The starting design is a 73-residue minibinder that lays its beta sheet and an N-terminal loop against the YodL-like protein of Falsibacillus pallidus.

Target sequence: MALMEKLKIRRALEKEMDLTLFQTPEYGQEKGYSQVYRTIISSRSHEEALNYLFKKFSVPDLMPKEFEGRFMGTGDIVLIDEYRGGQHYFQLKSGGWKKINRVHLR

Starting binder: QSNPYDYQILDFFDVKGNNVAIFSRADEDDPDKGTLYVNVNGKVYRIPYKSLEEMEELAEKVAKALKAALASQ

Backbone model:
Amino acid sequence: MALMEKLKIRRALEKEMDLTLFQTPEYGQEKGYSQVYRTIISSRSHEEALNYLFKKFSVPDLMPKEFEGRFMGTGDIVLIDEYRGGQHYFQLKSGGWKKINRVHLR
Amino acid sequence: QSNPYDYQILDFFDVKGNNVAIFSRADEDDPDKGTLYVNVNGKVYRIPYKSLEEMEELAEKVAKALKAALASQ
């Protein structure tokens, strides 16, 4: 498959996703979450969107210069808002992301 | 400059509240060579590799060593 054709297919599968990162002040805290970053991206899946944020906040060269939060770690929560596709909450666990209920965001 | 799509996530784990993330980024000139990035609680270590096989071996070795070292704290 030619590169241009692959790029067209990828673009057609992408959806706009409004991403919000929530962190506690320190690792291991179970409550005290606040919004520390928000962005809108185009992504083919929740997994791709979560990986995008994980890389962005785990690799120093990628972190926004004005970001005042900490590196992403276990317990951090991401909201993916797909507008008509609903709101989806994920929490970073050892080994990856777990879909959670909104009530865990406290 | 780099972007998130240049990095591959290789591993992520927590041991006693210590967060470890391991990534790779291939060289621009040779996709089989690159740099392994190991983030331990915000301190980042960079380890070059010369082949994809070495990349996978290094990532596994580093993860095993860190899990053992952090578990013993």

The binder's Ile9, Phe12, Ala21 and Phe23 gather around Phe54, on a target helix. On one side, binder loop residues Pro4, Tyr5 and Tyr7 cover target Tyr52, Lys55, Val59 and Leu62. On the other, binder Asp14 and Asn19 meet target Thr74. All structures and effects described here come from computational prediction, and none has been confirmed by experiment. Every edit is to the binder, and each variant is compared with the working design, the best one so far.

With p.Asn3Val, in the N-terminal loop, computed binding goes down sharply. Asn3 only grazes target Leu62, yet the valine variant cannot be placed reliably on the target. So faint a contact does not explain the drop.

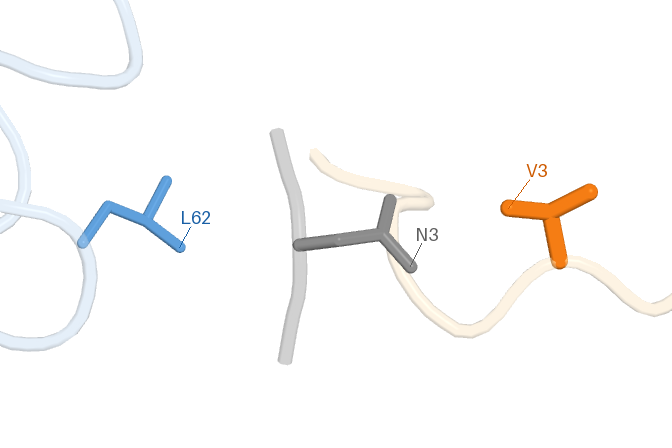
The p.Asn3Val variant is laid onto the earlier pose beside target Leu62, with the old side chain gray, the new one orange and target residues blue. In every panel, a dashed line is a polar contact in that particular model; the text follows the consensus of the predictions, so the two can differ.

The edit p.Ile9Val, in the first strand, sends computed binding down. Isoleucine rests against target Asn51, Phe54 and Lys55. Valine, one carbon smaller, keeps the last two but misses Asn51, which suggests that the extra reach matters.

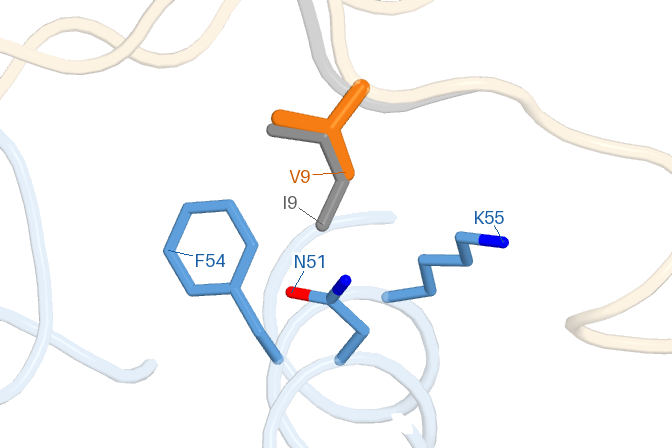
The p.Ile9Val site is shown with target Asn51, Phe54 and Lys55.

In the second strand, p.Phe23Gln takes computed binding far down. The phenyl ring lies against target Phe54, Lys55, Ser58 and Val59, whereas glutamine yields no trustworthy pose. A polar amide is probably a poor match for this largely nonpolar patch.

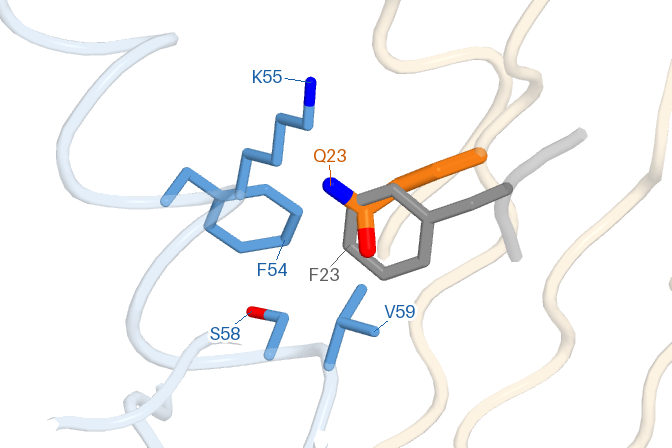
Target Phe54, Lys55, Ser58 and Val59 are drawn around p.Phe23Gln.

With p.Phe12Trp, in the first strand, computed binding goes down. Phe12 contacts target Phe54, Thr74, Leu92 and Ser94 and shares a backbone hydrogen bond with Gly95. Tryptophan keeps Phe54 and Leu92, but trades the rest for packing at target Gly95 and Gly96 and a bond to the Lys93 backbone. The larger ring may push the two backbones out of their pairing.

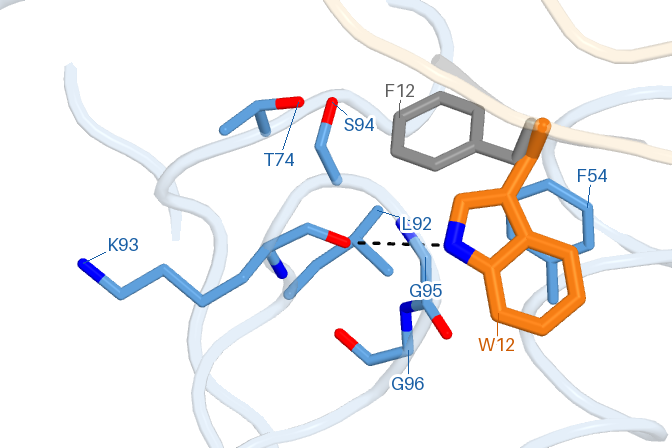
The edit p.Phe12Trp appears with target Phe54, Thr74, Leu92, Lys93, Ser94, Gly95 and Gly96.

In the N-terminal loop, p.Pro4Val sends computed binding up, and this variant becomes the working design. Valine touches target Tyr52, Lys55 and Leu62 just as proline does, but gives up a backbone hydrogen bond to Lys55. Elsewhere, binder Asp14 gains a hydrogen bond to target Thr74. Removing proline's backbone constraint may let the binder settle better while keeping a nonpolar contact.

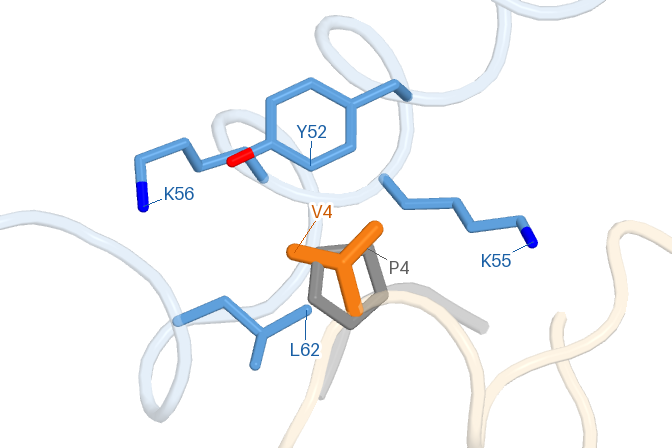
The p.Pro4Val site is shown with target Tyr52, Lys55, Lys56 and Leu62.

After p.Ile9Phe, computed binding goes down steeply. Of isoleucine's three target partners, the ring retains only Phe54. Binder Gly17 and Asn19 also lose the hydrogen bonds they make to target Tyr27 in the working design, so the added bulk seems to disturb how the whole sheet sits.

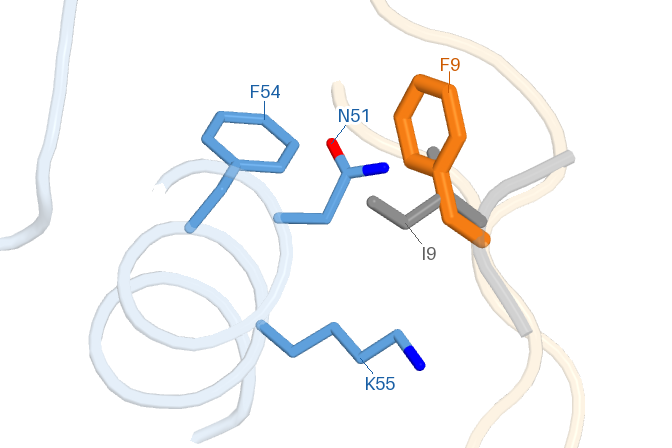
Target Asn51, Phe54 and Lys55 are drawn beside p.Ile9Phe.

For p.Phe23Tyr, computed binding goes down by a wide margin. Tyrosine keeps target Ser58 and Val59 and adds a hydrogen bond to the Ser58 backbone, but leaves Phe54 and Lys55. Binder Phe12 picks up target Gly73, while binder Ile9, Asp14 and Gly17 lose contacts with target Asn51, Ser94 and Tyr27, respectively. Accommodating the hydroxyl apparently costs more than the new bond returns.

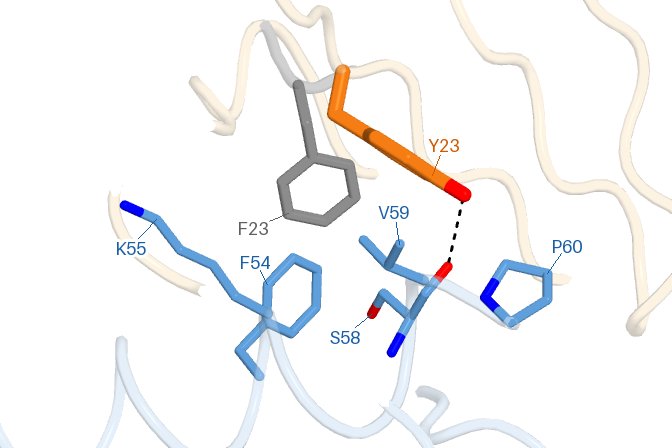
The edit p.Phe23Tyr appears with target Phe54, Lys55, Ser58, Val59 and Pro60.

In the third strand, p.Tyr37Phe leaves computed binding about level and is not kept. Tyrosine only brushes target Asp61, and phenylalanine has no lasting target contact. The hydroxyl seems to contribute little in this pose.

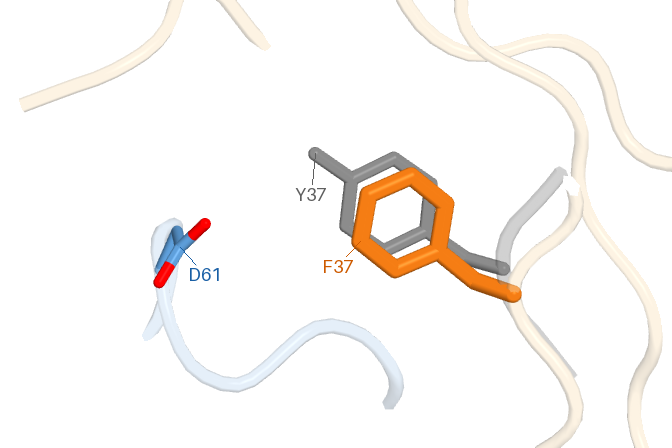
The p.Tyr37Phe site is shown with target Asp61.

With p.Asn3Met, p.Tyr7Val, p.Phe12Tyr and p.Gly42Met together, computed binding is about unchanged, although the pose shifts. Met3 skims target Arg44 and Glu47 instead of Leu62. Val7 exchanges target Val59 and Leu62 for Phe54 and Lys55, and its backbone hydrogen bond moves from Lys55 to Asn51. Tyr12 keeps target Phe54, Thr74 and Leu92, adds Gly73, and bonds to Ser94 and the Met72 backbone. Met42, in a loop, rests on target Arg70 and Phe71, where glycine hardly reaches Phe71.

Elsewhere, binder Asp6 and Arg25 gain salt bridges to target Lys55 and Asp61, while binder Val4 and Ile9 lose packing. Gains and losses plausibly cancel, and no edit can be judged alone. None is carried forward.

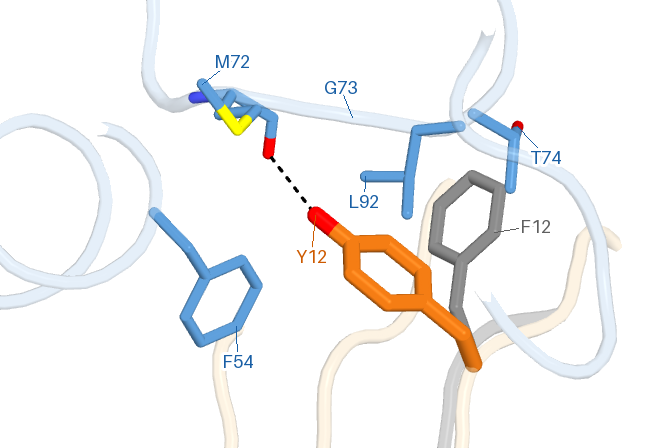
The old binder is laid onto the new pose to show p.Phe12Tyr with target Phe54, Met72, Gly73, Thr74 and Leu92.

The first-strand edit p.Phe13Lys drives computed binding far down. Phe13 has only a glancing contact with target Ser94, yet with lysine the binder's placement becomes uncertain. The contacts do not account for this, though the ring may support the binder's own fold.

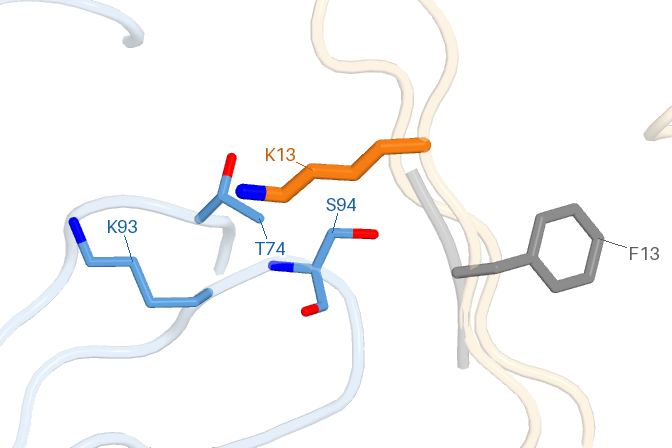
The p.Phe13Lys variant is laid onto the earlier pose near target Thr74, Lys93 and Ser94.

When p.Ser2Ala, p.Phe23Ile, p.Ile47Leu and p.Leu52Lys are combined, computed binding goes up, and all four enter the working design. Ile23 keeps target Phe54 and Val59 but lets go of Lys55 and Ser58. Ala2 loses serine's faint contacts with target Asp61 and Leu62. Binder positions 47, in the fourth strand, and 52, in the helix, have no stable target contact before or after.

Binder Arg25 gains a salt bridge to target Asp61, and binder Tyr37 settles on target Val59 and Pro60, while binder Val4 loses its packing. The binder seems to lean toward the Asp61 side of the site, but no single edit can take the credit.

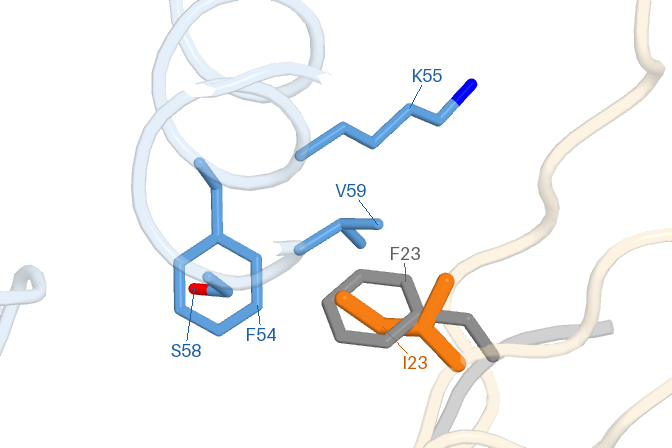
Target Phe54, Lys55, Ser58 and Val59 are drawn around p.Phe23Ile.

With p.Ile23Leu, computed binding goes up, and the edit is kept. Leucine holds target Val59 and touches Lys55 in place of Phe54. Binder Val4 regains target Tyr52, Lys55 and Leu62, while the Arg25 salt bridge and binder Tyr37's contacts with target Pro60 and Asp61 disappear. The two side chains are nonpolar isomers, so shape is the likely cause: branching farther from the backbone may let the loop sit down again.

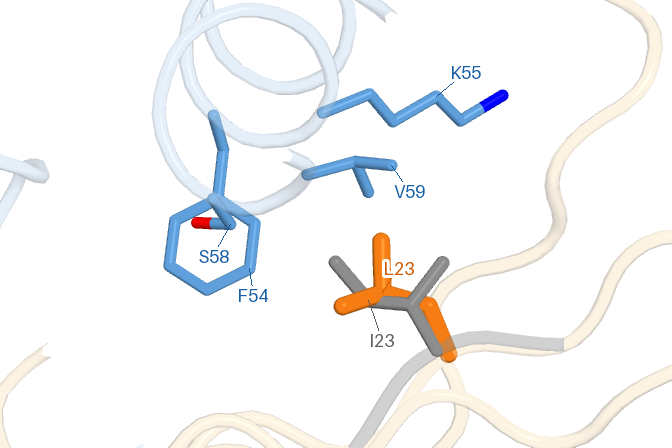
The edit p.Ile23Leu appears with target Phe54, Lys55, Ser58 and Val59.

In the first strand, p.Asp14Leu holds computed binding roughly steady and is not adopted. Leucine preserves the packing on target Thr74 and the backbone hydrogen bond to Ser94. The bonds from binder Asp14 and Gly17 to target Tyr27 are lost, so these appear dispensable or compensated here.

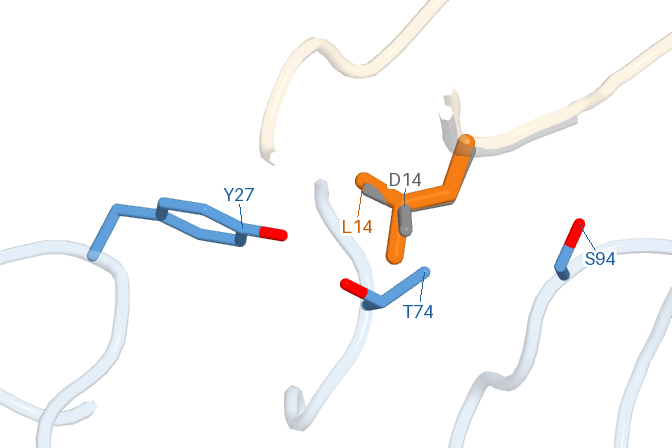
The p.Asp14Leu site is shown with target Tyr27, Thr74 and Ser94.

After the loop edit p.Asn3Asp, computed binding hardly moves, and the working design keeps asparagine. Both residues just graze target Leu62. Since methionine is also tolerated here, albeit alongside other edits, valine's branching close to the backbone may be what the loop cannot accommodate.

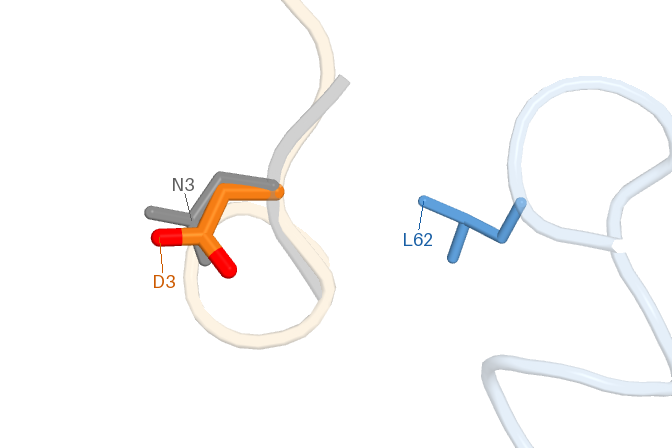
Target Leu62 is drawn beside p.Asn3Asp.

For p.Asn19Tyr, in the second strand, computed binding goes down. Asparagine nestles against target Tyr27, Gly73 and Thr74, hydrogen bonding to Tyr27 and to both the side chain and backbone of Thr74. Tyrosine lies on target Tyr27, Met72 and Gly73 without those bonds. Binder Asp14 gains a bond to target Thr74, but binder Phe12 loses target Ser94 and Gly95, and binder Gly17 loses target Tyr27. The compact amide probably fits this polar spot in a way the ring cannot.

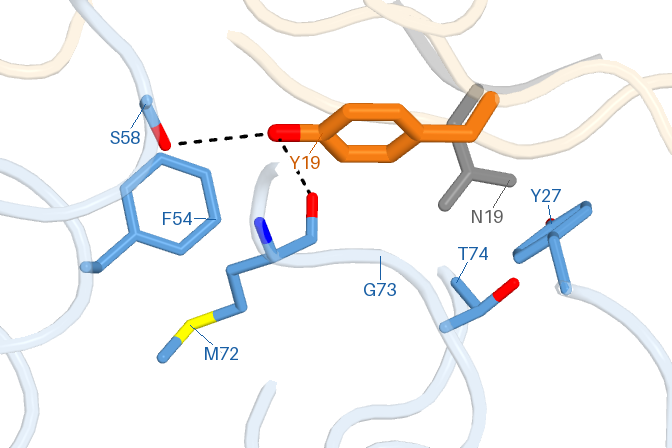
The edit p.Asn19Tyr appears with target Tyr27, Phe54, Ser58, Met72, Gly73 and Thr74.

With p.Ile9Asp, computed binding goes down sharply. Aspartate hydrogen bonds to target Asn51 and still touches Phe54, but loses isoleucine's packing on Asn51 and Lys55. Binder Gly17 and Asn19 also come away from target Tyr27. Burying a charge beside Phe54 likely outweighs the new bond.

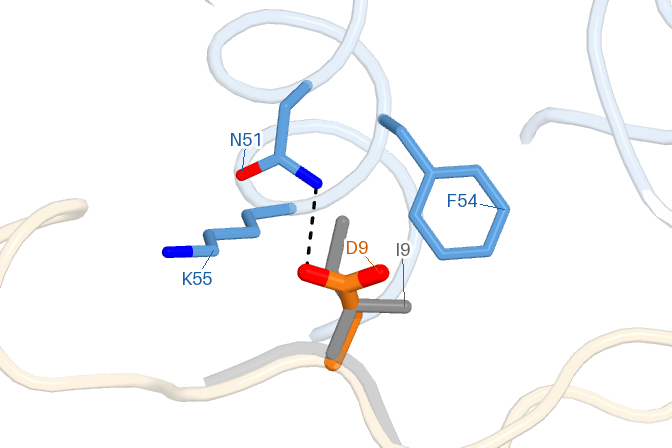
The p.Ile9Asp site is shown with target Asn51, Phe54 and Lys55.

The best design overall carries p.Ser2Ala, p.Pro4Val, p.Phe23Leu, p.Ile47Leu and p.Leu52Lys. Its computed binding is far above that of the start, and its interface is predicted with confidence.

Final binder: QANVYDYQILDFFDVKGNNVAILSRADEDDPDKGTLYVNVNGKVYRLPYKSKEEMEELAEKVAKALKAALASQ

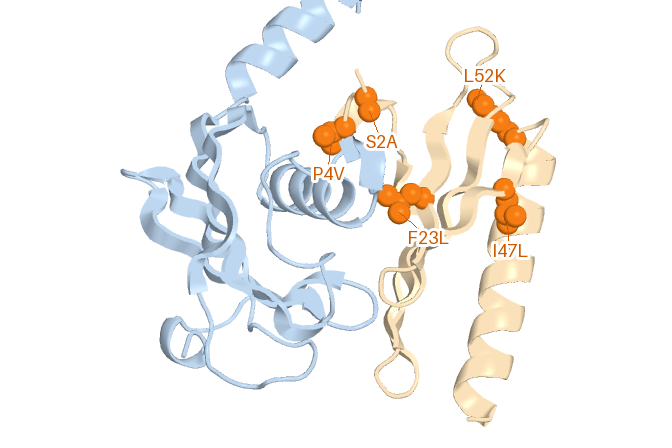
The final complex shows the target in pale blue and the binder in pale orange, with side chains that differ from the start as orange spheres.

Against this target, the predictions favor a well-fitted nonpolar surface over its Phe54, Lys55 and Val59. Binder position 9 prefers isoleucine to a smaller, aromatic or charged residue. Position 23 does best with leucine and poorly with an amide or a hydroxyl-bearing ring. Valine at binder position 4 suits the patch of target Tyr52, Lys55 and Leu62. Toward target Thr74, the predictions favor binder Phe12, backbone-paired with target Gly95, and the small hydrogen-bonding side chain of binder Asn19, so tryptophan at 12 and tyrosine at 19 are best avoided. Binder positions 14 and 37 tolerate the edits tried, and extra salt bridges do not reliably raise computed binding. Sparse contact does not make a position free to change: valine at binder position 3 and lysine at 13 are both strongly disfavored.